Design review of a nanobody against a Methylobacterium DUF6894 protein

The target was a DUF6894 domain-containing protein from Methylobacterium, and the sequence used may represent one domain of it. The site consisted mostly of loops, with some strand and helix residues.

Target sequence: MPRYFFDTNDGLDFRDHIGCEFRDQAALRRGALKAITGLLAAGSEKCDSYSVVLQVRDEQDETIFVIRSVCQIDIQDKF

Starting nanobody: QVQLQESGGGLVQAGGSLRLSCAASGRTFIRYLMGWFRQAPGKEREFVAAVRLKIGPLYYADSVKGRFTISRDNAKNTVFLQMNSLKPEDTAVYYCAGSTGRDGGRSEEDWAYWGKGTQVTVSS

Backbone model:
């Protein structure tokens, strides 16, 4: 199976040198979306505005796609 | 100075299960990447599994996929390797590894911190 690398930036750069295998492009897309969603959720627990970028590279070091995400929590009630 | 301490190794029959633990201690918190390697007699140390903080357990060697599960308890700074359906070829010394950097790889040279290892022996 082809191997792909998930580089992430959430204020800190992480370069993935381990990689994970996906059988097809649909599986790759689902895996990348799950990964960035996990990062976004974890970061947003402590910040009202949080952004994450996830870059997918192949074994030839070519970028396949990039996901950019932002979570903004607007607090309306101070009870 | 980071110290990694493995536990949970031992002798088990084929088809059995073991759970390895690795506690990280010292002045440096390993935050981004922890993993497991193993070394059988006469072989190079090989990658088994890794977990990234916040993303979870995406990384497994093909030989252990579906049988091994890596997990992490961030509150206790501990990583676990649940090993199910063990085979004689899983017999090795298992090493915990860690990185304080924002990278890591499948080769032992890619990792900065190592435990002393724990023996796992799977009998037929």
């Amino acid at each position: 199976m082809p191997r792909y690398f998930f580089d992430t930036n959430d204020g800190l750069d992480f370069r993935d040198h381990i990689g994970c295998e996906f059988r097809d492009q649909a599986a790759l897309r689902r895996g990348a979306l799950k990964a960035i969603t996990g990062l976004l959720a974890a970061g947003s627990e402590k910040c009202d505005s949080y952004s994450v970028v996830l870059q997918v590279r192949d074994e030839q070091d070519e970028t396949i796609f990039v996901i950019r995400s932002v979570c903004q929590i607007d607090i309306q009630d101070k009870f | 100075q980071v110290q990694l301490q493995e536990s949970g190794g031992g002798l088990v029959q084929a088809g059995g299960s073991l759970r390895l633990s690795c506690a990280a201690s010292g002045r440096t918190f390993i935050r981004y990447l922890m993993g497991w390697f193993r070394q059988a007699p006469g072989k190079e140390r090989e990658f088994v599994a890794a977990v990234r903080l916040k993303i979870g357990p995406l990384y497994y060697a093909d030989s252990v996929k579906g049988r091994f599960t890596i997990s992490r308890d961030n509150a206790k700074n501990t990583v676990f390797l649940q090993m199910n359906s063990l085979k004689p070829e899983d017999t090795a010394v298992y090493y915990c590894a860690g990185s304080t950097g924002r990278d890591g790889g499948r080769s032992e040279e890619d990792w900065a911190y190592w435990g002393k290892g724990t023996q796992v022996t799977v009998s037929s």

All structures and effects on binding described here came from computational prediction, not from laboratory measurement. Residues are numbered sequentially along each chain, without an antibody numbering scheme.

1. The first candidate, with isoleucine in place of Arg106 in CDR3, ranked worse than the starting design. The arginine had formed a salt bridge with target Glu21 and hydrogen bonds to the backbone of Ile18 and Gly19, despite lying near the like-charged target Arg3. Isoleucine kept only the packing against Ile18, and the pose shifted. Losing those polar links probably outweighed any relief from repulsion.

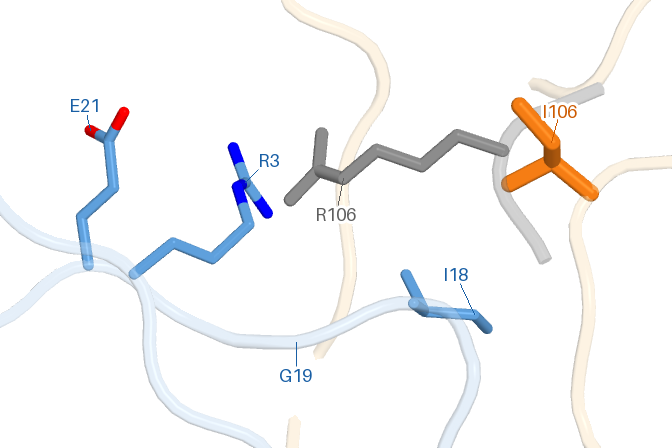
Isoleucine (orange) in place of Arg106 (gray), with target Arg3, Ile18, Gly19 and Glu21 in blue. In every panel, a dashed line is a polar contact in that particular model; a bond that most other predictions lack is treated as absent in the text.

2. Phenylalanine in place of Tyr32 in CDR1, histidine in place of Arg52 in CDR2 and glutamate in place of Asp103 in CDR3 together ranked better, and became the running best. Binder positions 32 and 52 still lay against target Phe14, although histidine gave up arginine's hydrogen bonds to target Thr8 and the Phe6 backbone. The longer glutamate gained a hydrogen bond to target His17. Elsewhere, binder Gly104 added a backbone hydrogen bond with target Arg15, and framework Asp62 a salt bridge with target Arg3. No single change could be credited.

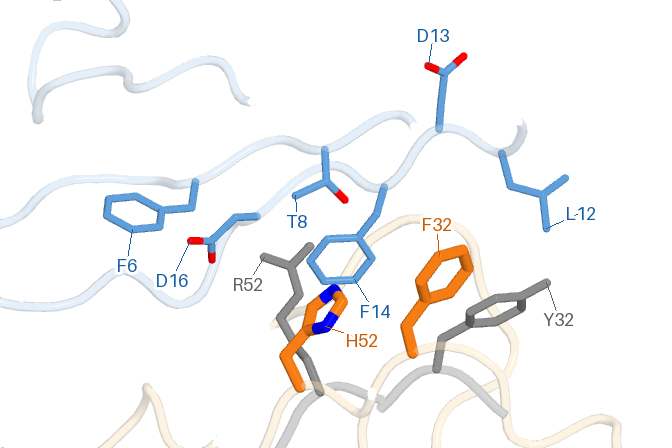
Histidine in place of Arg52 and phenylalanine in place of Tyr32, with target Phe6, Thr8 and Phe14.

3. With phenylalanine in place of Leu58 in CDR2 and tyrosines in place of Gly101 and Arg102 in CDR3, the candidate ranked far worse than the running best. Leucine had packed against target Phe6 and Cys20, whereas phenylalanine only grazed Cys20. Binder Tyr101 scarcely reached target Phe14, like the glycine before it. Binder Tyr102 kept the backbone bond to target Arg15 and added packing on Leu12 and Asp13. These contacts did not explain so large a drop.

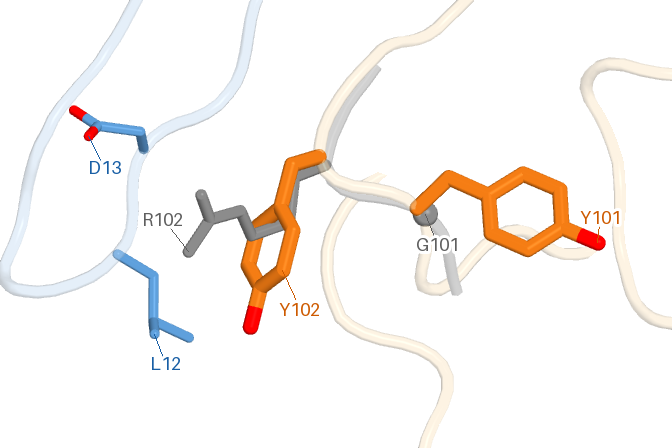
Tyrosines in place of Gly101 and Arg102, with target Leu12 and Asp13.

4. The next candidate carried lysine in place of Phe32, phenylalanine in place of Ile55 and leucine in place of Gly105, one in each CDR, and ranked far worse. No reliable pose emerged. Previously, binder Phe32 had rested on target Phe14 and binder Ile55 on the target's helical Ala35 and Leu39, while Gly105 had brushed target His17 and Ile18. A charge at a nonpolar contact, or added bulk at the other positions, may have been responsible.

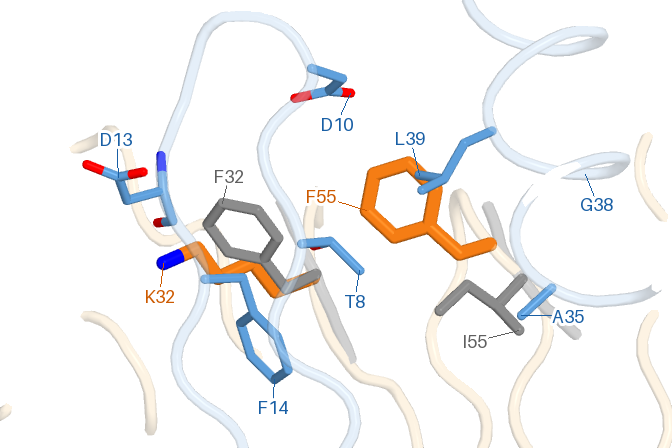
Phenylalanine in place of Ile55 and lysine in place of Phe32, laid onto the earlier pose, with target Phe14, Ala35 and Leu39.

5. Isoleucine in place of Leu58 ranked about the same and was not kept. Packing against target Phe6 and Cys20 faded to a light touch with the differently branched side chain, suggesting that this CDR2 contact contributed little.

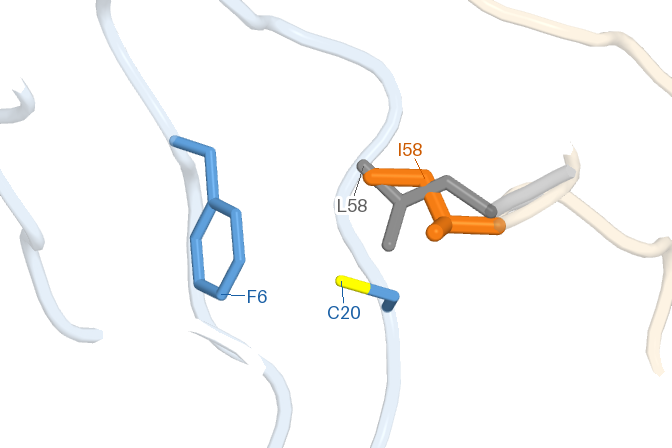
Isoleucine in place of Leu58, with target Phe6 and Cys20.

6. Asparagine in place of Glu103 left the ranking essentially unchanged, and glutamate stayed. Both side chains packed against target His17 and hydrogen-bonded to it. Since a neutral amide served as well, this CDR3 contact apparently did not need a negative charge.

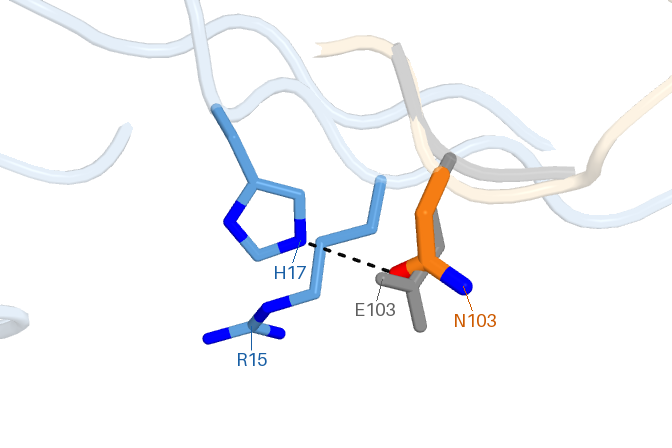
Asparagine in place of Glu103, with target Arg15 and His17.

7. Tyrosine in place of Lys54 in CDR2, with asparagine in place of Arg102 and tyrosine in place of Glu103 in CDR3, ranked far worse. Position 54 still packed against target Leu39 and Ala42 but lost its salt bridge to Asp10. Binder Tyr103 lay against target Arg15 and His17 without the former hydrogen bond to His17, while binder Asn102 preserved the backbone bond to Arg15. Trading polar partners for aromatic packing plausibly hurt, though the changes were not separated.

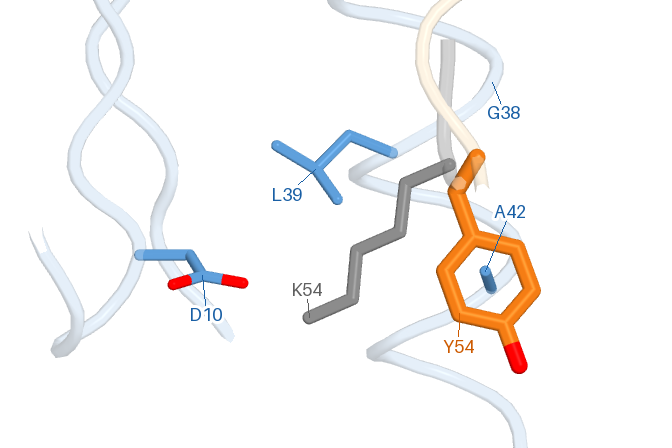
Tyrosine in place of Lys54, with target Asp10, Gly38, Leu39 and Ala42.

8. A candidate with lysine in place of Arg31 in CDR1 ranked roughly level with the running best and was set aside. Arginine had only skimmed target Leu12, and lysine found no steady partner. That fitted a peripheral position tolerating another positive side chain.

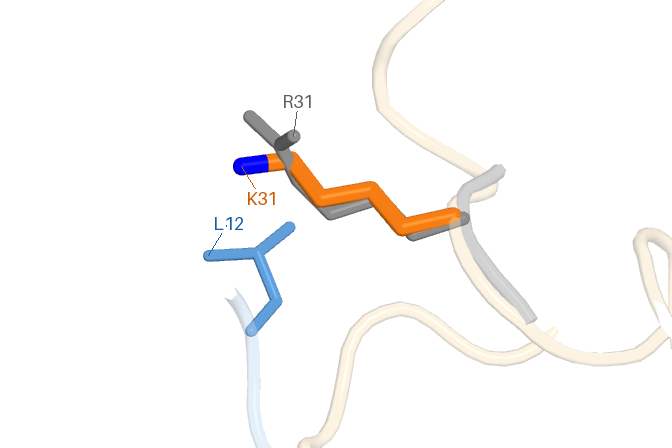
Lysine in place of Arg31, with target Leu12.

9. Combining proline in place of Leu58, leucine in place of Gly104 and phenylalanine in place of Arg106 gave a candidate that ranked far worse. It could not be placed on the target with confidence. In the running best, Leu58 had contacted target Phe6 and Cys20, Gly104 had paired with the target backbone at Arg15 and His17, and Arg106 had bonded to the backbone of target Ile18. Disruption of this close CDR3 fit was one possible cause, and proline's constraint on CDR2 another.

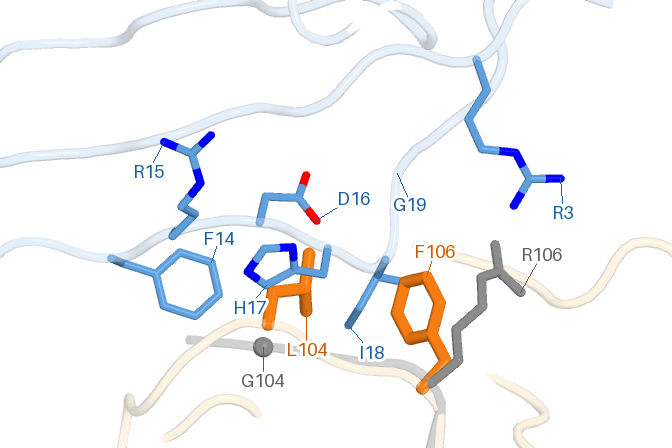
Leucine in place of Gly104 and phenylalanine in place of Arg106, laid onto the earlier pose, with target Arg15, His17 and Ile18.

10. Leucine in place of Pro57 in CDR2 ranked better and was carried forward in the new running best. Proline had made no steady target contact, whereas leucine packed against target Phe6 and Cys20. Binder Ile55 also gained contact with target Phe6 and Thr8, although binder Leu58 loosened from Cys20 and Tyr59 lost its hydrogen bond to target Asp16. Fuller coverage of this nonpolar patch was the likely benefit, perhaps helped by a freer backbone.

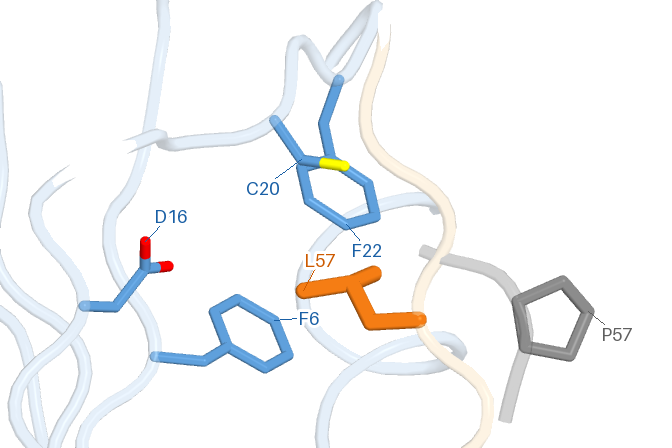
Leucine in place of Pro57, with target Phe6, Asp16, Cys20 and Phe22.

11. Phenylalanine in place of Leu33 in CDR1, tyrosine in place of Leu58 and alanine in place of Gly105 ranked far worse as a set. Position 33 kept its contact with target Phe14 and added Ile18, while the other two remained marginal. Elsewhere, binder Arg31, Lys54 and Ile55 lost packing on target Leu12, Ala42 and Thr8, respectively. The larger side chains may have disturbed the fit of the surrounding loops.

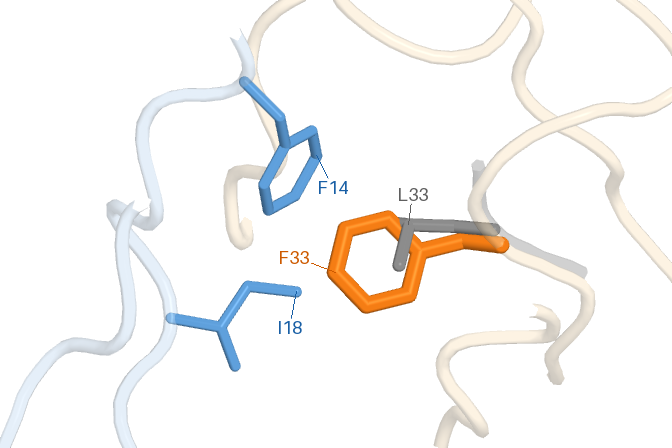
Phenylalanine in place of Leu33, with target Phe14 and Ile18.

12. On its own, asparagine in place of Arg102 ranked about the same, so arginine remained. The backbone hydrogen bond with target Arg15 persisted, and asparagine added packing on target Asp13. This CDR3 position seemed to work mainly through its backbone, which pointed toward the other changes as the source of candidate 7's decline.

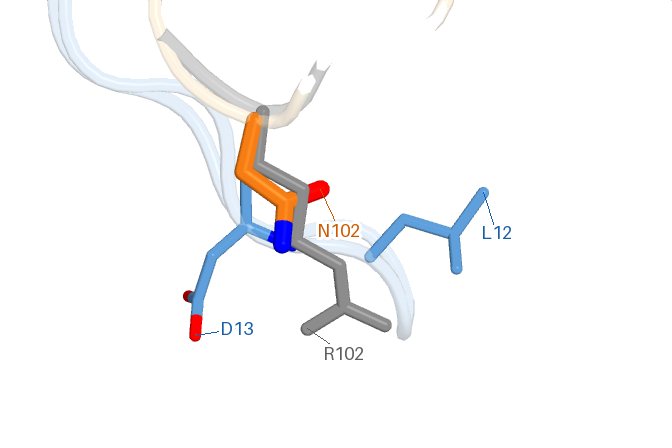
Asparagine in place of Arg102, with target Leu12 and Asp13.

13. The candidate bearing asparagine in place of Leu58, proline in place of Gly104 and leucine in place of Gly105 ranked worse. Position 58 still hardly met target Cys20, and binder Leu105 gained packing on target His17. Position 104, however, lost its backbone hydrogen bonds with target Arg15 and His17. Proline lacks an amide hydrogen and restricts backbone shape, making it a plausible but unisolated cause.

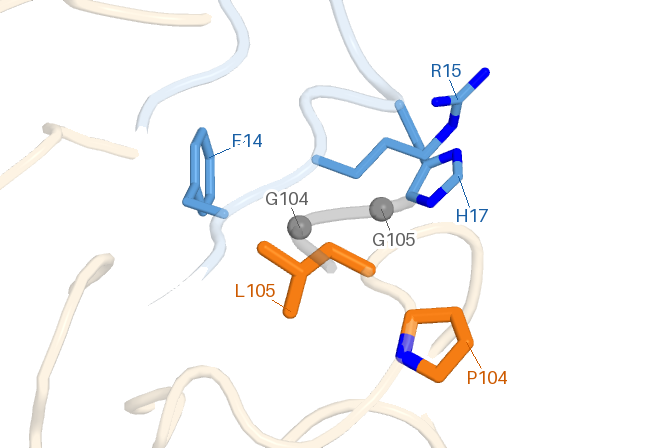
Proline in place of Gly104 and leucine in place of Gly105, with the old binder laid onto the new pose beside target Phe14, Arg15 and His17.

14. Tryptophan in place of Leu57 and arginine in place of Tyr59 in CDR2, joined by isoleucine in place of Arg106, ranked far worse. Tryptophan lay against target Phe14 and Asp16 instead of Phe6 and Cys20, and binder Ile55 lost target Phe6 and Thr8. Binder Arg59 gained a salt bridge to target Asp16 and a bond to the Gly19 backbone, while position 106 lost its bond to the backbone of target Ile18. The new polar contacts apparently could not offset these losses.

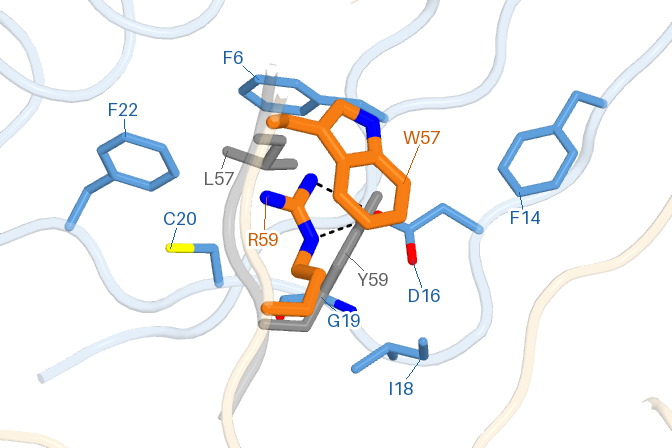
Arginine in place of Tyr59 and tryptophan in place of Leu57, with target Phe6, Phe14, Asp16, Gly19 and Cys20.

15. With glycine in place of Lys54, the design ranked worse. Lysine had paired its charge with target Asp10 and packed against target Leu39 and Ala42, while glycine retained only a faint contact with Leu39. Binder Arg31 took up a salt bridge to Asp10, but seemingly could not replace lysine's combination of charge and packing.

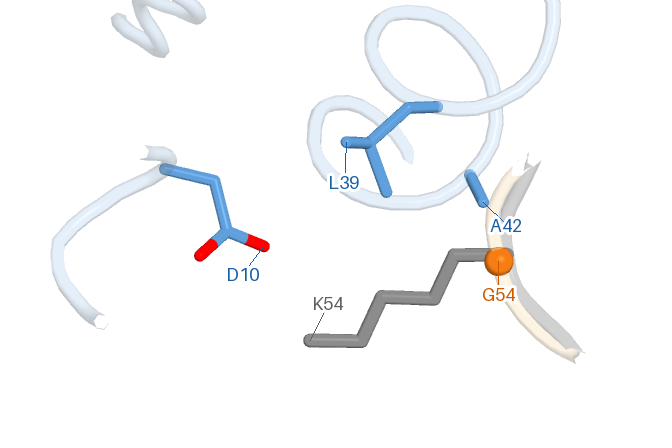
Glycine in place of Lys54, with target Asp10, Leu39 and Ala42.

16. Glycine in place of Leu33 ranked far worse. Packing against target Phe14 vanished with the side chain, and binder Tyr59 also lost its packing on target Asp16. The size of the effect suggested that this CDR1 leucine both covered the target's ring and supported neighbouring binder residues.

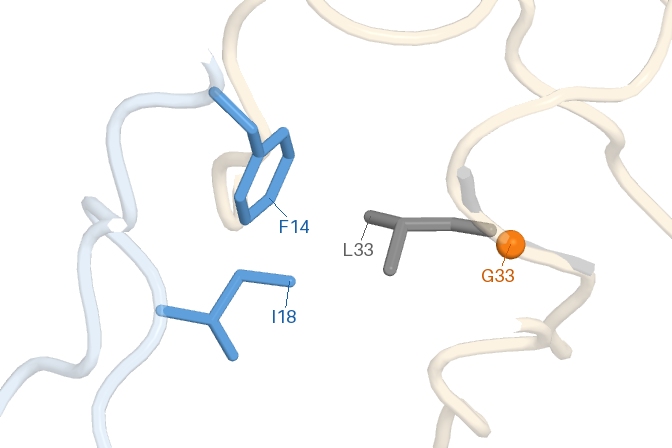
Glycine in place of Leu33, with target Phe14 and Ile18.

The best design overall was candidate 10, which carried phenylalanine in place of Tyr32, histidine in place of Arg52, leucine in place of Pro57 and glutamate in place of Asp103. It ranked far better than the start, and its interface was predicted with confidence.

Final nanobody: QVQLQESGGGLVQAGGSLRLSCAASGRTFIRFLMGWFRQAPGKEREFVAAVHLKIGLLYYADSVKGRFTISRDNAKNTVFLQMNSLKPEDTAVYYCAGSTGREGGRSEEDWAYWGKGTQVTVSS

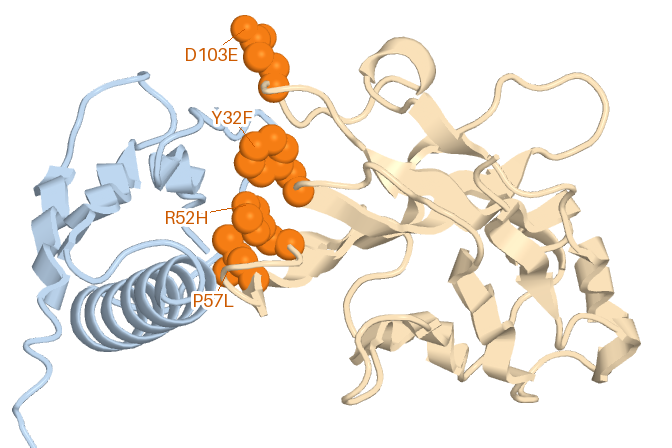
The whole final complex, with the target pale blue, the binder pale orange and the side chains that differ from the start as orange spheres.

The predictions favored a binder that covered the target's nonpolar patches. Binder Phe32, Leu33 and His52 gathered around target Phe14, and removing the leucine side chain was especially costly. Medium-sized aliphatic residues suited the other patch, with binder Leu57 on target Phe6 and Cys20, and binder Ile55 spanning target Phe6, Thr8, Ala35 and Leu39. The binder's aromatic Phe47 and Tyr59 covered target Ile18, though neither was tested alone.

Among polar contacts, the predictions favored long, positive side chains at binder positions 54 and 106: lysine reaching target Asp10, and arginine bonding to the backbone of target Ile18. They also supported keeping binder Gly104 paired with the target backbone at Arg15 and His17, with a hydrogen-bonding partner for His17, glutamate or asparagine, at binder position 103. Binder positions 31, 58 and 102 each tolerated a single change without benefit. The changes to avoid were glycine at 33 or 54, isoleucine at 106 and, on the less certain evidence of combined changes, proline or leucine at 104 and added aromatic bulk in CDR2.